The starting design is a 67-residue minibinder that lays two helices across a largely helical face of its target, an archaeal ribonuclease III family protein.

Target: MTGEEQEKEIRKFLHVKLKIDNPDKFQLYVEALTHSVDSNKEPGLRNNGRLAYLGDFVINFSIGHYCFDKYYPEGDKGDMTILSNELRSDVILSQRAEPFFTGHPNIIFVADSKTERNTTFYAKALEALFGAIYLDQGFEKARALAEEHLLQSDQ

Starting design: NAREQIEELFSESKEEINDLVDRLFFGDDLDPDEVDEIIEEIEDVADEAFEAAYELQREERERRRRQ

Predicted starting complex, target first:
């Protein structure tokens, strides 16, 4: 897939899946959706680790906020701890990252055809994507999208 | 009221987290120790906000039980 084809696929994905039409920092989405980029070979790209961390943080914050809202005021800390442990980012990512990308099989760019598209593959892309959403659209937008797409059931 | 106080805690925490994230991503000359410190602060801000929210929720639950 060429860089121009990748850009078109990412813009379509942002519009269709996330209703993001005017990304301000489009390169962040390219970085998030390019798997295992060797940073020594692409010196203009930011370290993907910071995007993945930020996305993981946003998802965990969203889980905590969601659990709190669900059990306010009757749930105690123990009830919310049990729910948040079941909805921890690693559990959410293992169960929901691949389905999140359903219908967009080539949205995650992979240079090496031998790359296994396992649970970790999708999880890292999803984390990095939510990091990019935070930096591009803001914390509350990223939180709201995480709640909508990862924490609530579709109809 | 307790619900309003909790939402304000989360709003204030988000603002503080935004400032830390700006430092993390706009501080391109950060060494690994500095990155780790900012990340730890982000986590601490979030943890403190949820702990304070849980305490307010617990107090509200106790107040309702006494009525």
């Amino acid at each position: 897939m060429t860089g121009e084809e990748q850009e078109k696929e990412i813009r379509k994905f942002l519009h269709v899946k996330l209703k993001i039409d005017n990304p301000d920092k489009f390169q962040l989405y390219v970085e998030a959706l390019t798997h295992s980029v060797d940073s020594n070979k692409e010196p203009g790209l930011r370290n993907n680790g910071r995007l993945a961390y930020l996305g993981d943080f946003v998802i965990n914050f969203s889980i905590g906020h969601y659990c709190f809202d669900k059990y306010y005021p009757e749930g105690d800390k123990g009830d919310m701890t049990i729910l948040s442990n079941e909805l921890r980012s690693d559990v959410i990512l293992s169960q929901r990252a691949e389905p999140f990308f359903t219908g967009h099989p080539n949205i995650i760019f992979v240079a090496d055809s031998k790359t296994e598209r396992n649970t970790t593959f999708y999880a890292k892309a999803l984390e990095a994507l939510f990091g990019a959403i935070y930096l591009d659209q803001g914390f509350e937008k990223a939180r709201a999208l995480a709640e909508e797409h990862l924490l609530q059931s579709d109809q | 009221n307790a619900r309003e106080q909790i939402e304000e805690l989360f709003s204030e925490s988000k603002e503080e987290i935004n400032d830390l994230v700006d430092r993390l991503f706009f501080g391109d000359d950060l060494d690994p120790d500095e990155v780790d410190e900012i990340i730890e602060e982000i986590e601490d801000v979030a943890d403190e906000a949820f702990e304070a929210a849980y305490e307010l929720q617990r107090e509200e639950r106790e107040r309702r039980r006494r009525q």

In the middle, the binder's I17, V21, I42, A46 and F50 cover a hydrophobic patch formed by the target's L54, F57 and F61. One end of the binder meets the target's R50, and the other meets its F68 and the loop from Y72 to D76. All structures and outcomes here are computed, and no binding was measured. Each variant is compared with the current lead, initially the starting design.

Q57E, in the binder's second helix, gives a large predicted loss. The glutamine rests against the target's F68, Y72 and P73 and hydrogen-bonds to the backbone of Y71 and G75, whereas the variant has no reliable placement. Glutamate lacks the amide's hydrogen-bond donor, and its charge probably sits poorly near backbone carbonyls.

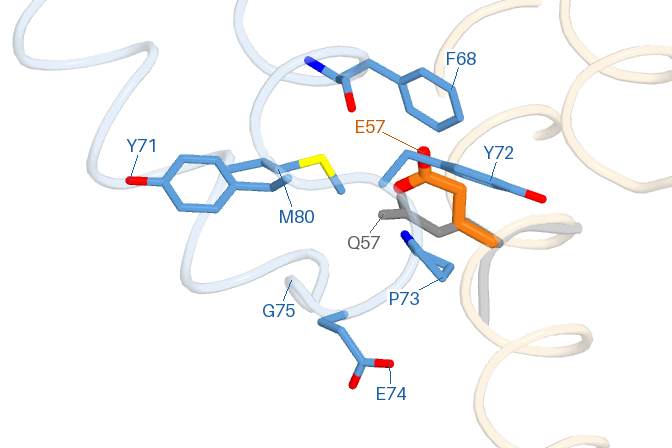
Q57E near the target's F68, Y72, P73 and G75, with the old side chain gray, the new one orange and target residues blue. Only one of the repeated predictions is pictured each time, with dashes for its possible hydrogen bonds; some don't hold up in repeat predictions, and the text doesn't count them.

F25E, in the first helix, is predicted to be harmful. The phenylalanine lies against the target's R50, L51, L54 and L135. Glutamate trades these contacts for a salt bridge to the target's K25, apparently too little to repay uncovering three leucines.

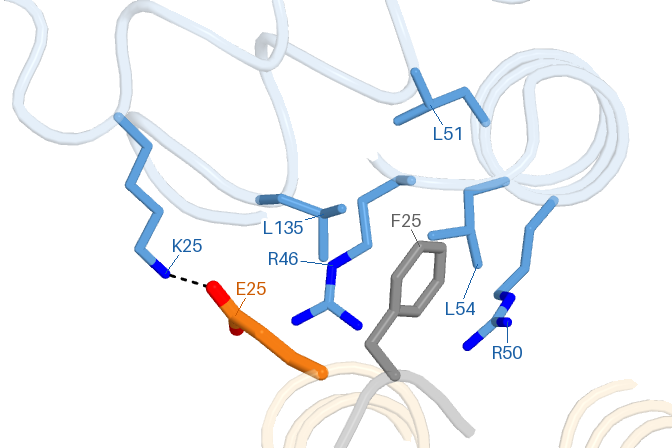
F25E with the target's K25, R50, L51, L54 and L135.

V21Y comes out far behind in the prediction. Valine fits against the target's L54 and Y134, but with tyrosine the binder finds no dependable position. The ring is probably too big for this space.

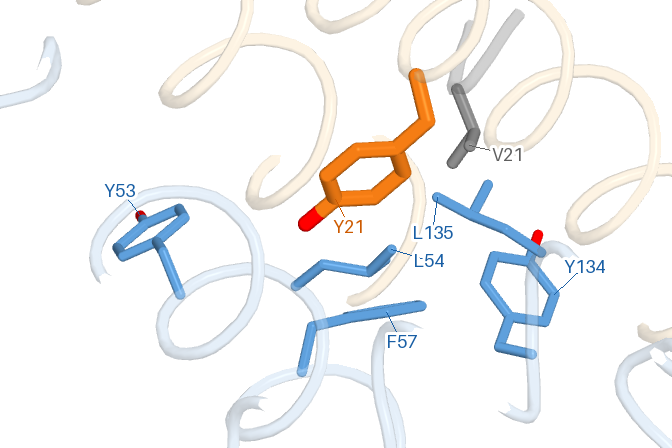
V21Y beside the target's L54, F57 and Y134.

With E51W, the modelled interaction gets much weaker. The glutamate forms a salt bridge with the target's K77, which tryptophan cannot do, and the arrangement of the complex becomes uncertain. Lost charge pairing, added bulk or both could be responsible.

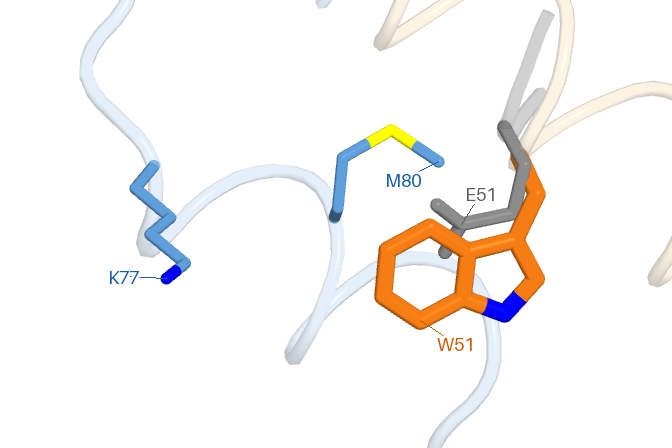
E51W next to the target's K77 and M80.

N18W brings a large predicted loss. Asparagine touches the target's Y134 and hydrogen-bonds to it, while the variant has no well-defined binding mode. A bulky indole is unlikely to reproduce that short polar contact.

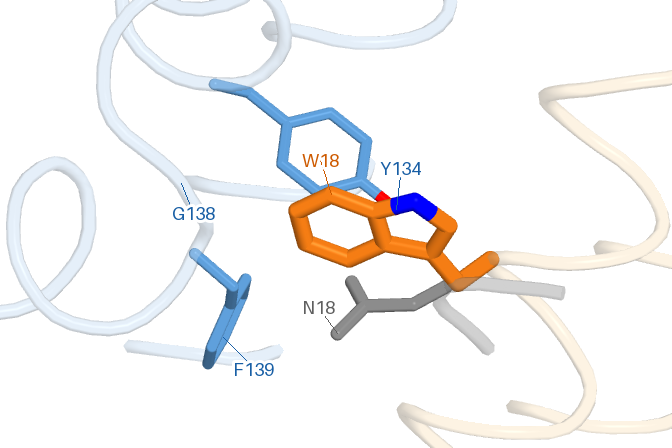
N18W near the target's Y134, G138 and F139.

E60K is predicted to be very harmful. The glutamate only grazes the target's Y72 and P73, yet reversing its charge leaves the binder's placement unresolved. These slight contacts do not explain the result.

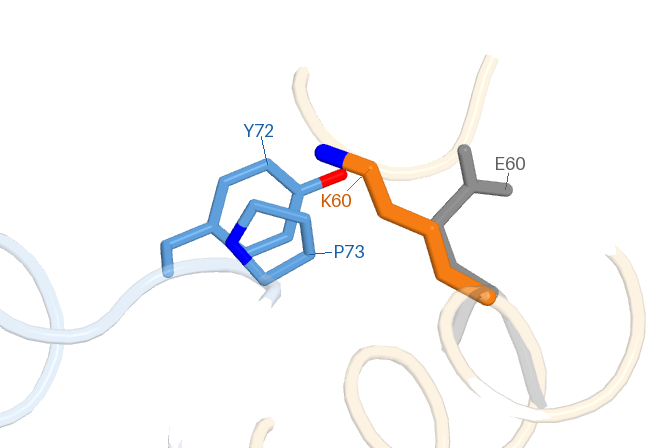
E60K beside the target's Y72 and P73.

N18M falls far behind in the prediction, with no trustworthy model of the complex. Methionine is slimmer than tryptophan but likewise gives up asparagine's hydrogen-bonding oxygen, suggesting that a hydrophobic side chain cannot replace the polar link to the target's Y134.

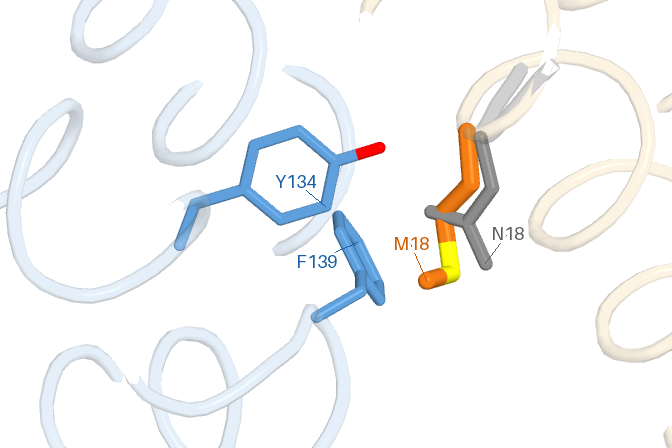
N18M with the target's Y134 and F139.

D28E, in the loop between the binder's helices, is predicted to be harmless. Neither acid makes a lasting contact with the target, so the extra methylene presumably matters little. Elsewhere, the binder's Q57 gains a hydrogen bond to the backbone of the target's P73, without evident benefit. The starting design remains the current lead.

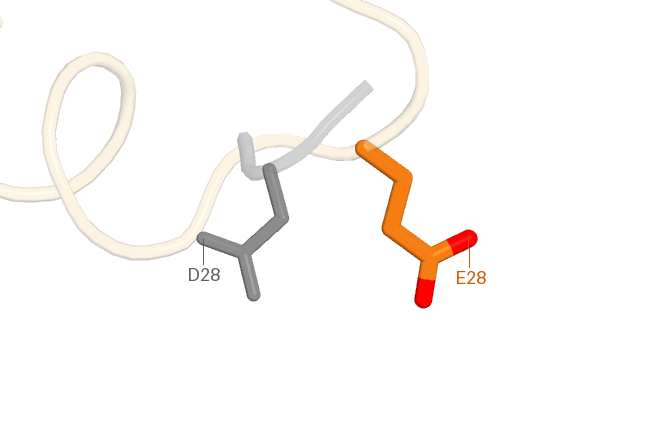
D28E, with no target residue close enough to be drawn.

L24Q makes the modelled interaction much weaker. Leucine leans on the target's R50 and also hydrogen-bonds to it through the backbone, but the variant cannot be placed with confidence. Glutamine has the same backbone groups, so the loss probably lies in leucine's nonpolar contact with the arginine.

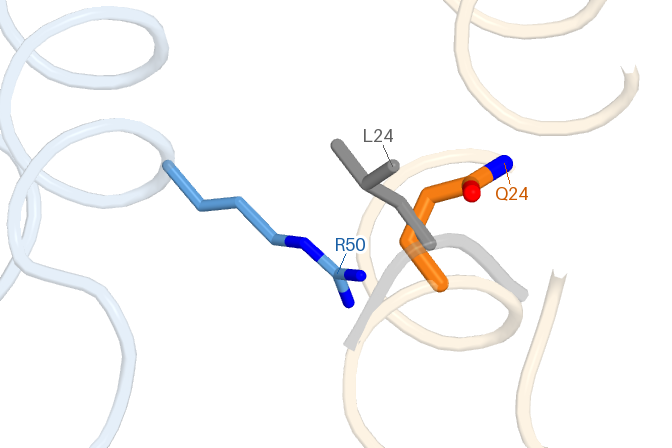
L24Q beside the target's R50.

R61H produces a large predicted loss. The arginine runs along the target's acidic E74 and D76 and hydrogen-bonds to the backbone of G75. Histidine, shorter and mostly uncharged, yields no convincing complex, perhaps because this loop favors reach and positive charge.

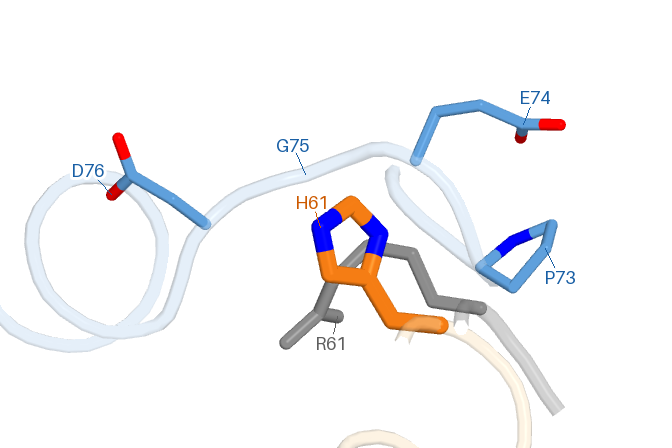
R61H against the target's loop from P73 to D76.

L24S is predicted to be strongly harmful, and the binder's position is again in doubt. Serine offers little surface to the target's R50. Two polar replacements of different length now suggest that leucine's hydrophobic body is what counts.

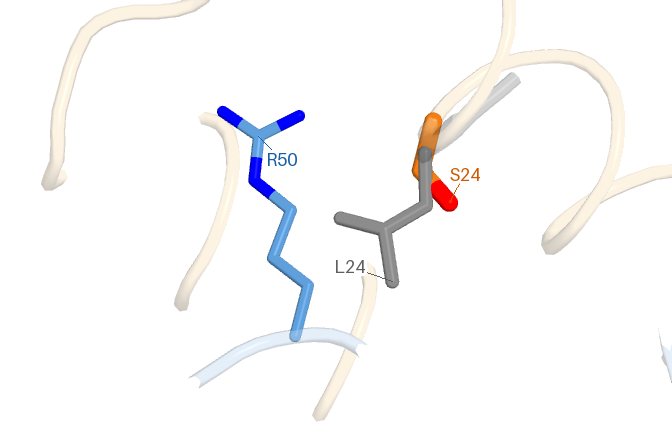
L24S next to the target's R50.

N18D comes out ahead in the prediction. Aspartate keeps both the hydrogen bond and the packing that asparagine has with the target's Y134. Unlike tryptophan or methionine, it preserves the compact shape, and its carboxylate may accept the tyrosine's hydroxyl hydrogen more strongly. This variant becomes the current lead.

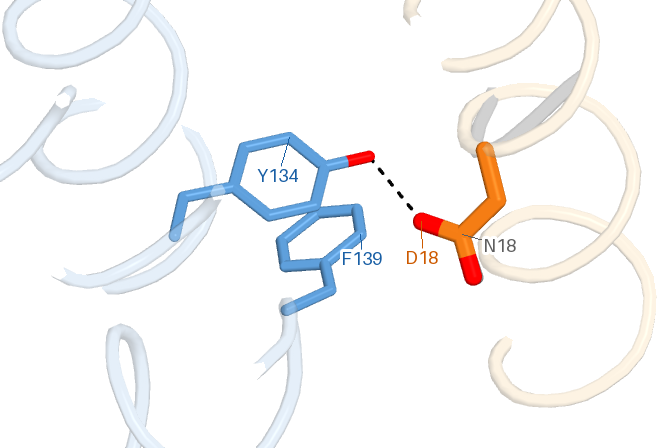
N18D with the target's Y134 and F139.

K14E, made on that background, gives a predicted loss. Lysine lies across the target's F61 and F139 and pairs with E140, although it also sits near the like-charged R143. Glutamate keeps the aromatic contacts and pairs with R143 instead, while the binder's I17 gains contact with the target's F61. The contacts do not settle why this is worse, though the acid may sit uneasily near the target's E140.

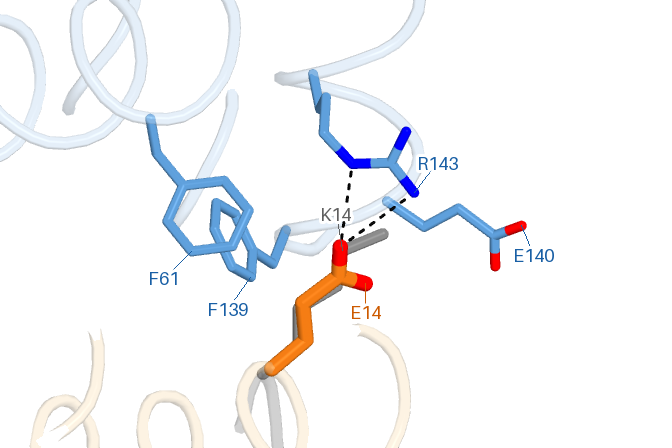
K14E among the target's F61, F139, E140 and R143.

With F25L, the modelled interaction gets much weaker. In the current lead, the phenylalanine touches the target's R50, L54 and L135, and leucine no longer reaches L54. The binder's F26, E43 and F50 also lose contact with the target's L135, F57 and H65, respectively. Taken with F25E, this suggests that the site needs the ring's size and shape, beyond hydrophobicity alone.

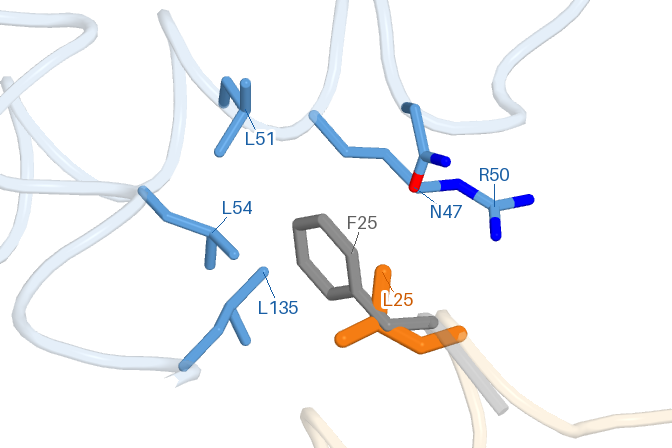
F25L with the target's R50, L51, L54 and L135.

I17V comes out about level in the prediction. Valine retains isoleucine's contacts with the target's F57 and F139, so one methyl group seems dispensable. Other contacts shift both ways: the binder's E7 gains a hydrogen bond to the target's H65, for example, while the binder's F50 trades that histidine for the target's F68. The current lead keeps I17.

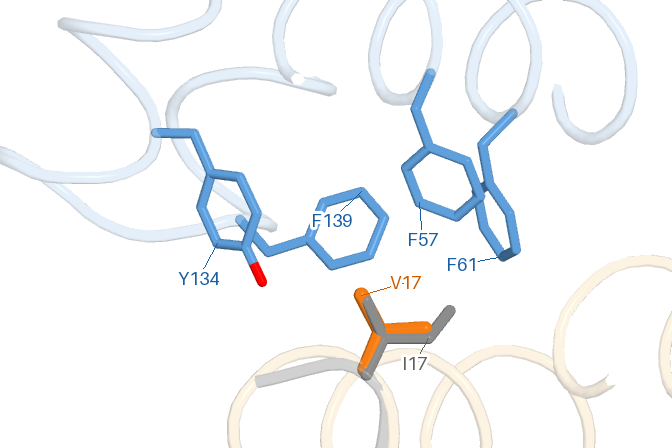
I17V near the target's F57, F61 and F139.

A53N is predicted to be very harmful. Alanine just brushes the target's F68, and with asparagine no credible arrangement emerges. A light contact need not mean spare room, and the larger, polar group may crowd the ring.

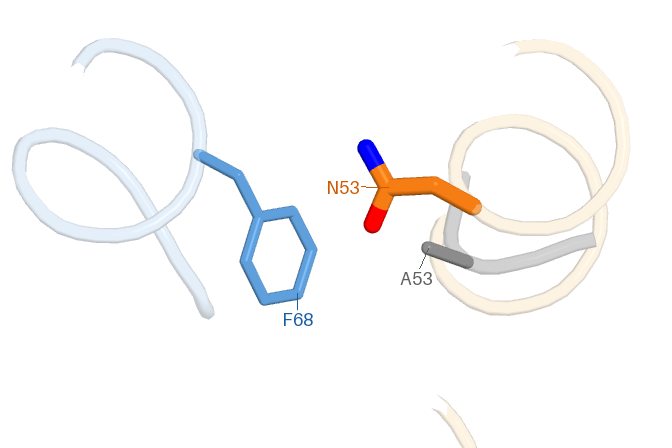
A53N facing the target's F68.

Q57N delivers a predicted gain. Asparagine keeps glutamine's contacts with the target's F68, Y72 and P73 and the hydrogen bond to the G75 backbone, but drops the one to Y71. Farther away, the binder's L24 and F25 gain packing with the target's R50 and L51, respectively, while the binder's D18 loses its packing with the target's Y134. The shorter amide may let the helices settle better while keeping the donor that glutamate lacks. The change joins N18D in the current lead.

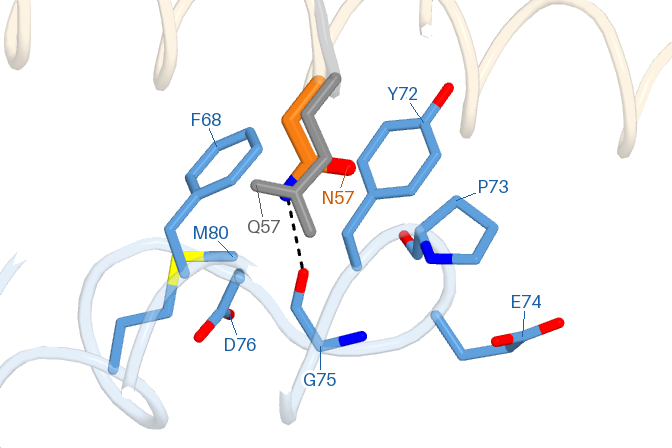
Q57N with the target's F68, Y72, P73 and G75.

E43Q is predicted to be neutral. Glutamine preserves the hydrogen bond to the target's Y53 but loses contact with its F57, and the binder's N57 slips off the target's P73. The hydrogen bond apparently does not require a charge here. The current lead retains E43.

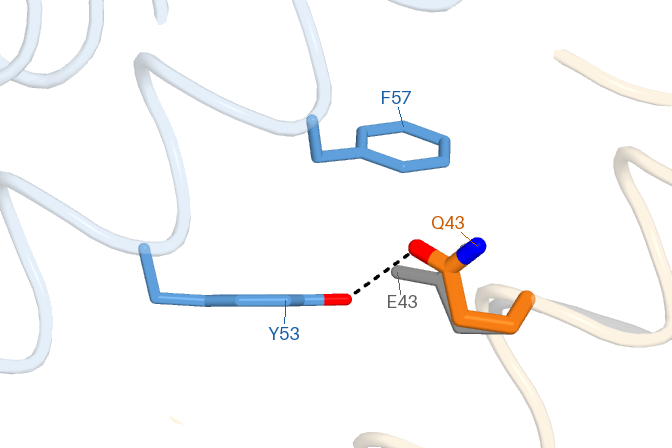
E43Q beside the target's Y53 and F57.

Y54A comes out behind in the prediction. Tyrosine spans the target's F68, K77 and M80, whereas alanine reaches only F68. The binder's I6 and N57 lose contact with the target's F68, and its F50 with the target's H65. New contacts from the binder's A2, F10 and I17 do not appear to make up for the missing ring, and the change is not kept.

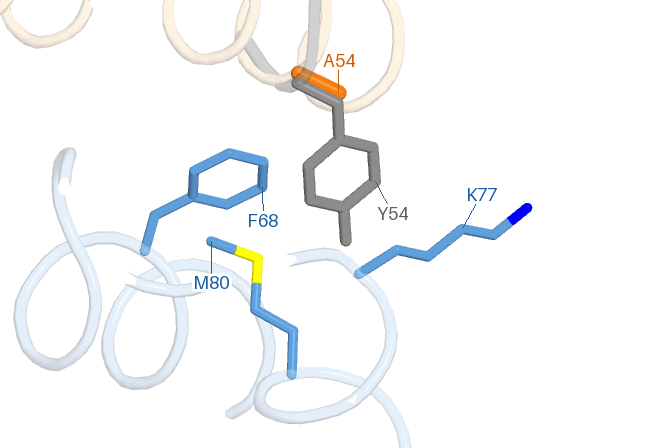
Y54A near the target's F68, K77 and M80.

The best design overall carries N18D and Q57N. It comes out far ahead of the starting design in the prediction, with a confidently modelled interface.

Final design: NAREQIEELFSESKEEIDDLVDRLFFGDDLDPDEVDEIIEEIEDVADEAFEAAYELNREERERRRRQ

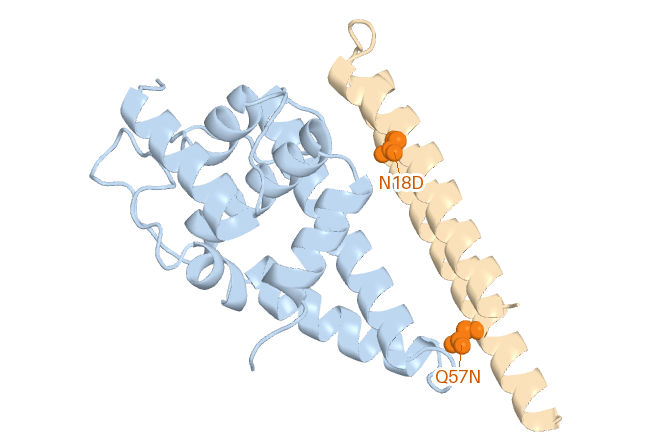
The final complex, with the target pale blue, the binder pale orange and the changed side chains D18 and N57 as orange spheres.

For this target, the predictions favor a closely fitted hydrophobic surface. The binder's F25 should cover the target's leucine cluster, its L24 should rest on the target's R50, and its Y54 should span the target's F68, K77 and M80. Binder positions 21 and 53 suit small nonpolar side chains, and 17 accepts isoleucine or valine. The binder's I42, A46 and F50 also cover the target's central aromatic rings, though no variant tests them.

Around that surface, the predictions favor short, specific polar groups: aspartate at binder position 18 for the target's Y134, and asparagine at 57 for the backbone of the target's G75. Either glutamate or glutamine at binder position 43 serves the target's Y53. The binder's K14, E51 and R61 are best kept facing the target's E140, K77 and acidic loop, and its E60 is worth keeping for reasons that remain unclear. The predictions argue against added bulk at binder positions 18, 21 and 53, polar residues at 24, an acid at 57, smaller side chains at 25 and 54, and giving up hydrophobic contact for a new salt bridge.